# Reading a minibinder's interface with the ascorbate-specific phosphotransferase enzyme IIA component

The surface this binder covers is a stretch of helix and the loops beside it. It belongs to the ascorbate-specific phosphotransferase enzyme IIA component, and the binder is a helical miniprotein of 94 residues. Every structure and binding effect here is predicted, and none comes from a measurement.

Target sequence: MSLCDLINESNIVISTAENLSVDAALDITCSTLIEQGKVETRYLEAIKAKHKEIGAFYVLAPRIAMPHARPEEGVNEASLQVTVFKHGVDLESEDNGDVFFSVTLAAKDADNHIQTIVALSELFQNEQDIEAIIASESKREIQAILNKY

Starting binder: EEEEEEEELFSEKERKLLRKLAFALGRMYYKLEKRKNKKNGKKVNLEKVLRKVRKELRTILAIYASDDVSDEAIDKKTEKLIEELLKALKKINQ

Each candidate makes one substitution in the binder and is compared with the current lead, which at first is the starting design.

## 1. K13N

What is the expected effect of K13N on binding? Essentially none, so the starting design stays in front. In the binder's second helix, lysine only grazes the target's D111, while asparagine donates a hydrogen bond to it. Trading a loose approach between opposite charges for a neutral hydrogen bond may be an even exchange.

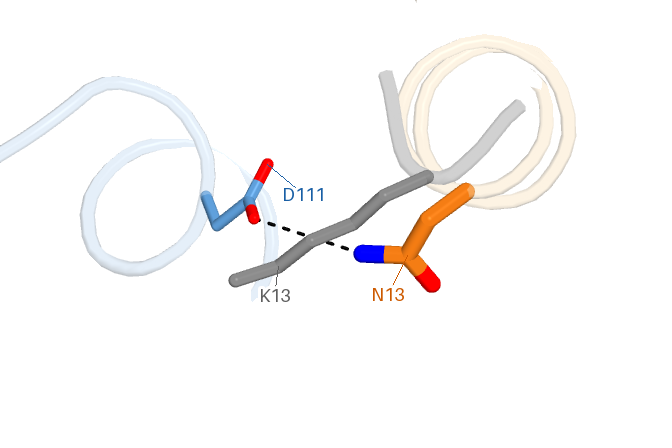
K13N beside target D111, with the old binder laid onto the new pose; in the close-ups, the old side chain is gray, the new one orange and target residues blue. In every panel, a dashed line is a polar contact in that particular model; the text counts only contacts that most of the models share.

## 2. A24W

Should the A24W variant bind worse than the current lead? Yes, it is predicted to, and it is dropped. The second-helix alanine hardly reaches the target's S121 and Q125. Tryptophan presses against both, adds target L60 and F124, and hydrogen-bonds to the S121 backbone. However, the binder's M28 loses F124, so the large ring may crowd a useful neighbor despite the contacts it adds.

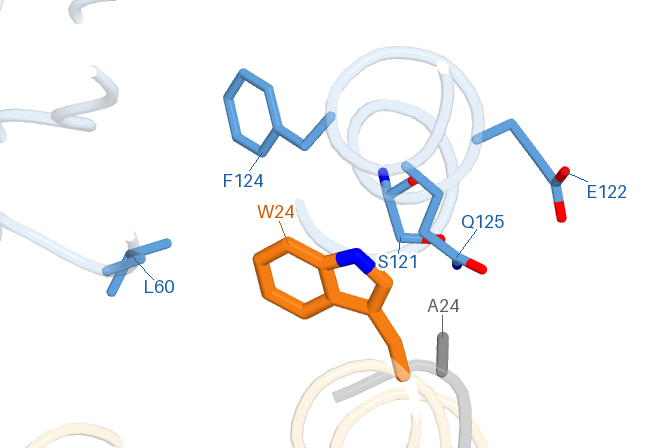
A24W with target L60, S121, E122, F124 and Q125.

## 3. M28F

True or false: M28F would cost the binder some of its binding. False; predicted binding is retained, and the lead is unchanged. Methionine, in the second helix, rests against the target's F124 and Q125. Phenylalanine keeps both and reaches target A61, suggesting that either large nonpolar side chain can fill this space.

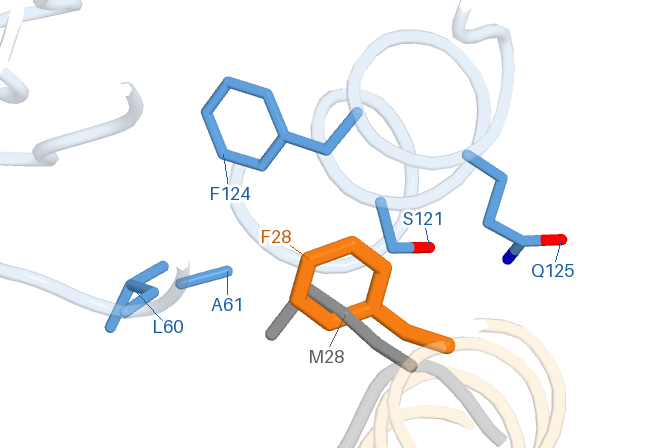
M28F with target L60, A61, S121, F124 and Q125.

## 4. E56Y

Is E56Y likely to hurt the interaction? No, the modelled interaction stays about the same, and the substitution is not kept. In the third helix, glutamate skims the target's F57 and L60. Tyrosine lies against target V59 and L60 and hydrogen-bonds to the V59 backbone, but the closer fit brings no clear advantage.

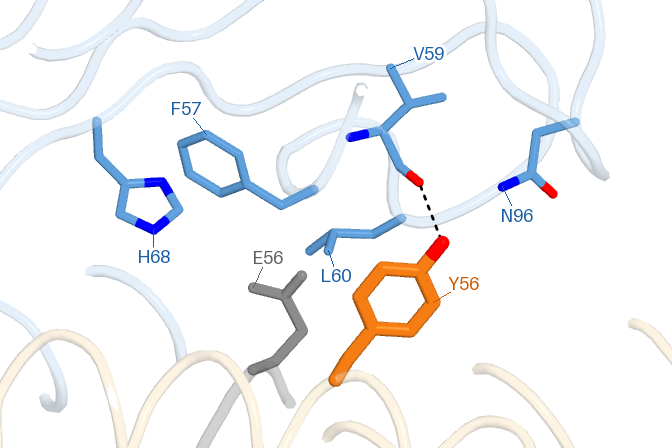
E56Y with target F57, V59, L60, H68 and N96.

## 5. T59R

How is T59R expected to affect binding? It should make little difference, so the lead stands. The third-helix threonine has no lasting contact with the target. Arginine is long enough to lie along the target's F57 and hydrogen-bond to its backbone, though the cost of pinning down a flexible side chain may offset this.

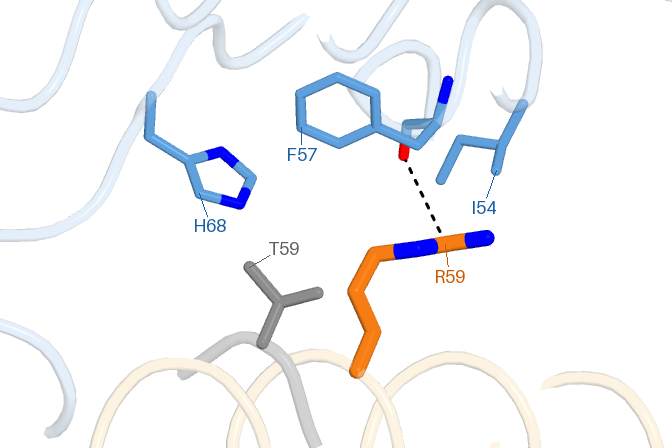
T59R with target I54, F57 and H68.

## 6. I60M

Would the I60M variant bind worse than the current lead? No, it is computed to bind about as well, and isoleucine stays. That third-helix side chain brushes the target's I117, while methionine brushes target L60, M66 and I117. One light nonpolar touch seems as good as the other.

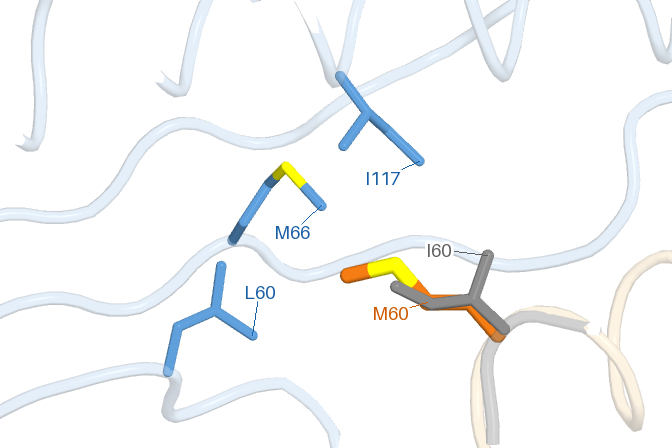
I60M with target L60, M66 and I117, the old binder laid onto the new pose.

## 7. L18Y

True or false: L18Y would give up some binding. False; it gains predicted binding and becomes the current lead. Leucine at this second-helix position makes no consistent target contact, whereas tyrosine settles against the target's I114. The ring's longer reach probably lets it cover more of that hydrophobic side chain.

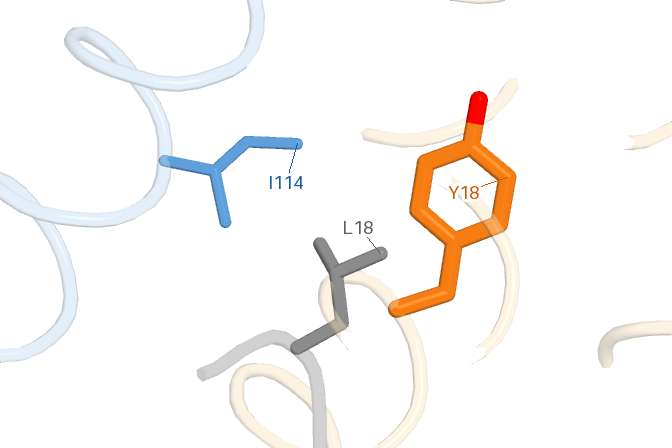
L18Y with target I114.

## 8. Y64F

Is Y64F likely to harm the interaction? No, the prediction is about the same, and tyrosine stays. From the third helix, it touches the target's H68, P71, A110 and H113 and hydrogen-bonds to H113. Phenylalanine lacks the hydroxyl and loses that bond, along with the H68 contact. In this lead, the ring's remaining contacts appear sufficient.

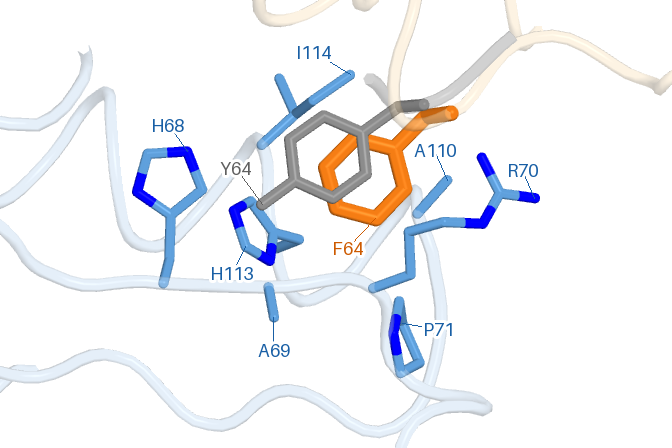
Y64F with target H68, A69, R70, P71, A110, H113 and I114.

## 9. L17E

What should L17E do to binding? It is expected to diminish it, and the candidate is set aside. The second-helix leucine sits against the target's D111, I114 and Q115. Glutamate loses Q115 and puts a negative charge close to D111. Repulsion between the two acids, together with a less hydrophobic partner for I114, is the likely cause.

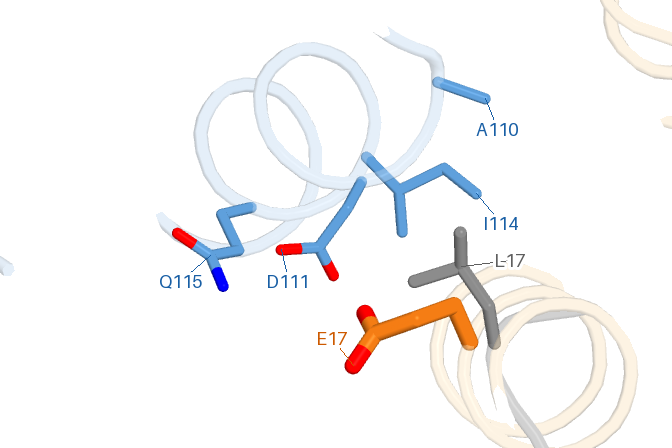
L17E with target A110, D111, I114 and Q115.

## 10. M28D

Should the M28D variant bind worse than the current lead? Yes, far worse in the prediction, so methionine stays. It spans the target's S121, F124 and Q125, while the short, charged aspartate only grazes target A61 and Q125. Salt bridges from binder K13 to target D111 and from binder R27 to target E122 also disappear. Since phenylalanine is tolerated here, the problem is probably the loss of nonpolar bulk against F124.

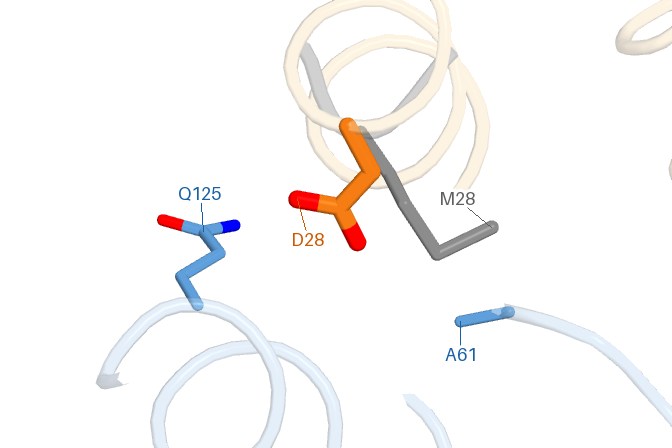
M28D with target A61 and Q125, the old binder laid onto the new pose.

## 11. L21M

True or false: L21M would cost some binding. False; modelled binding improves, and this candidate takes the lead, carrying L18Y with it. In the previous lead, this second-helix leucine contacts only the target's I114; methionine reaches I117 too.

The binder's L25, L32 and I60 also pick up target I117, F124 and H113, respectively, while binder I63 loses target F57 and binder Y64 loses target H68. The flexible, unbranched side chain may let the binder sit more snugly along the target helix.

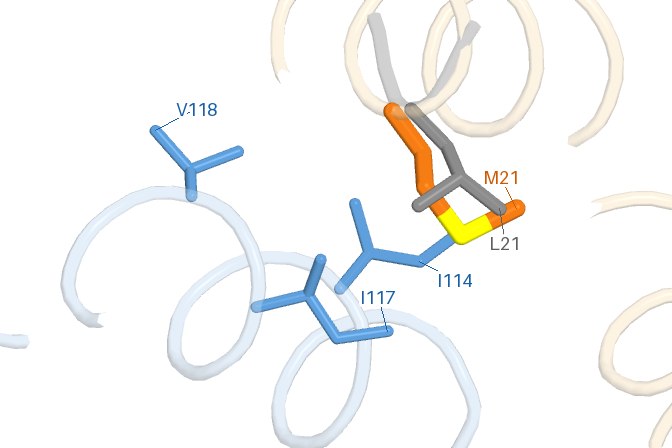
L21M with target I114, I117 and V118.

## 12. D67P

Is D67P likely to hurt the interaction? No, it is predicted to stay much the same, and the lead holds. Neither aspartate nor proline keeps up a target contact from this loop. The binder's K31 loses a hydrogen bond to target Q125, and its L32 loses target F124, without evident cost.

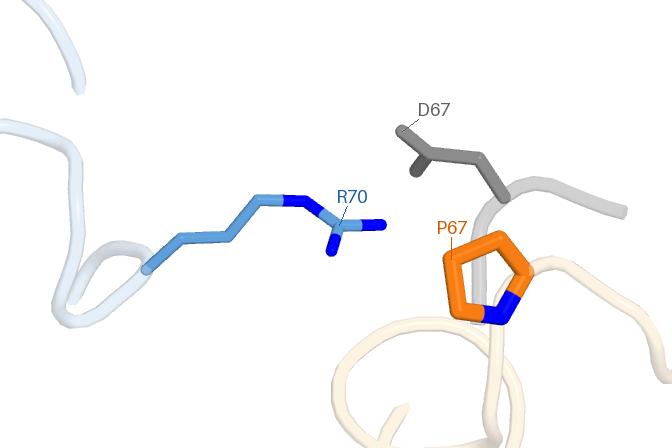
D67P with target R70.

## 13. Y64F

What is the expected effect of Y64F now that the lead carries L21M? It is expected to diminish binding, so tyrosine stays. Both rings contact the target's P71, D109, A110 and H113, but phenylalanine cannot hydrogen-bond to H113, and the binder's L32 loses target F124. Losing the same bond is harmless in candidate 8, so its value may depend on how the rest of the binder sits.

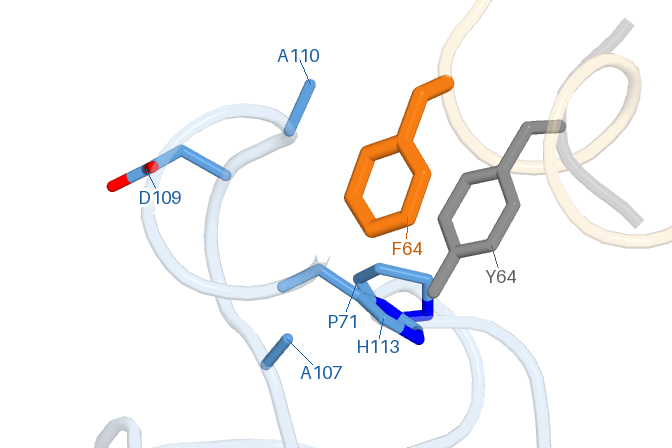
Y64F with target P71, A107, D109, A110 and H113.

## 14. L32M

Would the L32M variant bind worse than the current lead? Yes, according to the prediction, and it is not kept. The second-helix leucine rests on the target's F124. Methionine keeps that contact and adds target A61, so the contacts do not explain the decline.

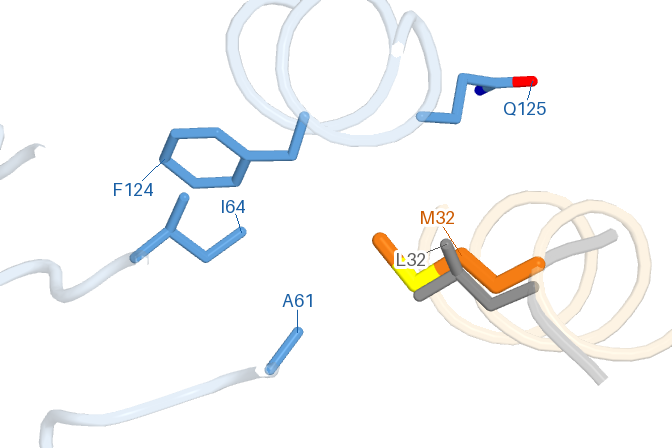
L32M with target A61, I64, F124 and Q125.

## 15. E56N

True or false: E56N would sacrifice some binding. True; the predicted loss is large, and glutamate stays. Both side chains touch the target's L60, but the binder's L25, L32 and I60 lose the contacts they gained with L21M. Binder A65 gains a backbone hydrogen bond to target R70.

Tyrosine is tolerated here in an earlier design, so a negative charge does not seem essential. Asparagine, being shorter and less suited to helices, may unsettle the pose, though the local contacts give no explanation.

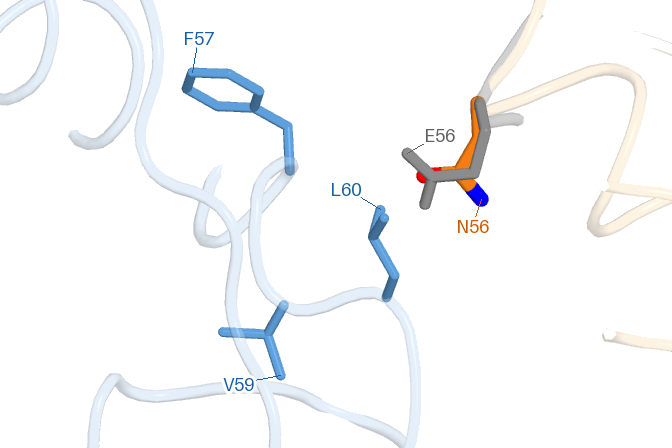
E56N with target F57, V59 and L60.

## 16. M28E

Is M28E likely to harm the interaction? Yes, it is predicted to harm it badly, and it is discarded. Methionine covers the target's S121, F124 and Q125. With glutamate, the binder cannot be placed reliably, so its new contacts are unknown. Taken with the aspartate and phenylalanine results, this suggests that extra length does not make an acid acceptable at a site that prefers nonpolar groups.

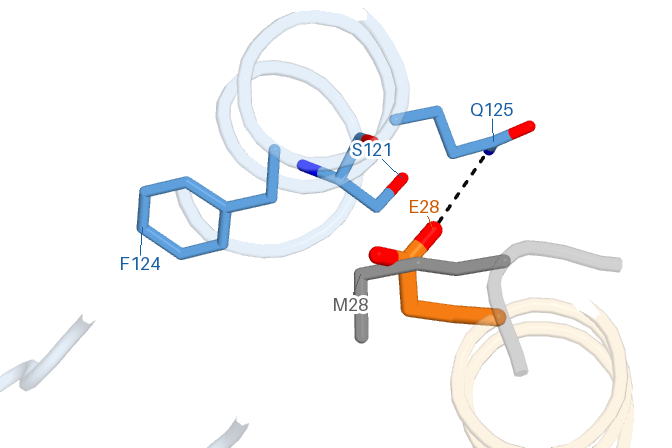
M28E with target S121, F124 and Q125.

## 17. K20D

How is K20D expected to affect binding? It should diminish it sharply, so lysine stays. From the second helix, lysine lies against the target's V118, which aspartate fails to hold. Binder E56 also loses target L60, and binder I60 loses target I117. Lysine's long hydrocarbon stem probably serves as packing surface, although the charge reversal may matter too.

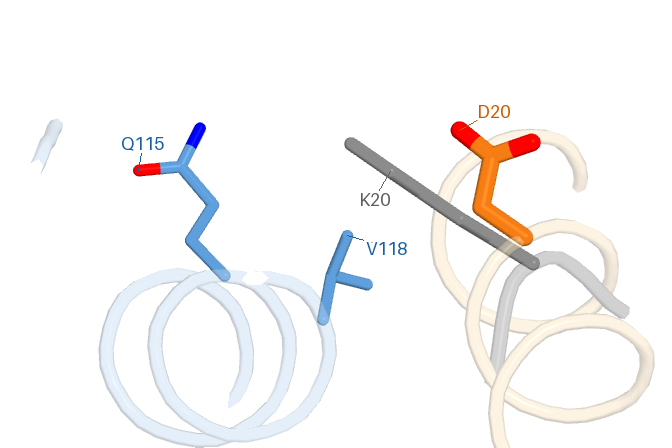
K20D with target Q115 and V118.

## 18. A65S

Should the A65S variant bind worse than the current lead? No, it is predicted to bind better, and it becomes the lead. Neither alanine nor serine makes a sustained target contact from this loop, and backbone hydrogen bonds from binder A62 and I63 to target R70 are lost. The contacts do not account for the gain.

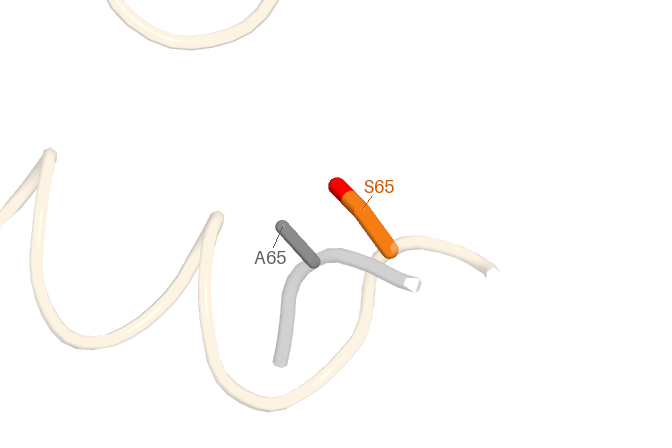
A65S, with no target residue close enough to be drawn.

## What this target wants from a binder

The best design overall is L18Y+L21M+A65S. It is predicted to bind far better than the start, and its interface is modelled with confidence.

Final binder: EEEEEEEELFSEKERKLYRKMAFALGRMYYKLEKRKNKKNGKKVNLEKVLRKVRKELRTILAIYSSDDVSDEAIDKKTEKLIEELLKALKKINQ

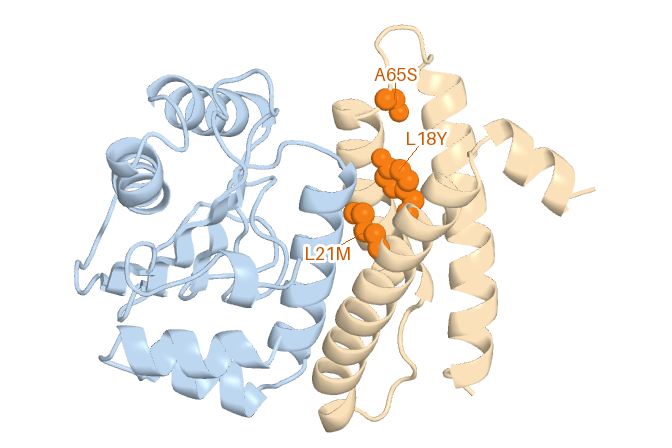
The final complex, with the target in pale blue, the binder in pale orange and the side chains that differ from the start as orange spheres.

The predictions favor a mostly nonpolar face along the target's helix. Binder L17, Y18, M21, L25 and I60 cover the patch formed by target I114 and I117, with tyrosine at 18 and methionine at 21 each improving on leucine. Binder K20 and A24 meet target V118, where a long side chain at 20 and a small one at 24 fare best. Target F124 is best served by methionine or phenylalanine at binder position 28 and leucine at 32.

Polar contacts border this face. In the final model, binder Y64 hydrogen-bonds to target H113, and its hydroxyl is worth keeping alongside M21. Binder K20 bonds to target Q115, binder Y29 and K31 bond to the backbones of target L60 and Q125, and binder R35 forms a salt bridge with target E127. Serine is preferred at binder position 65, for reasons that remain unclear.

The predictions argue against acids at binder positions 17, 20 and 28, tryptophan at 24, methionine at 32 and asparagine at 56. New hydrogen bonds from positions 13, 56 and 59 bring no predicted gain, so an added contact alone is a poor reason to keep a substitution.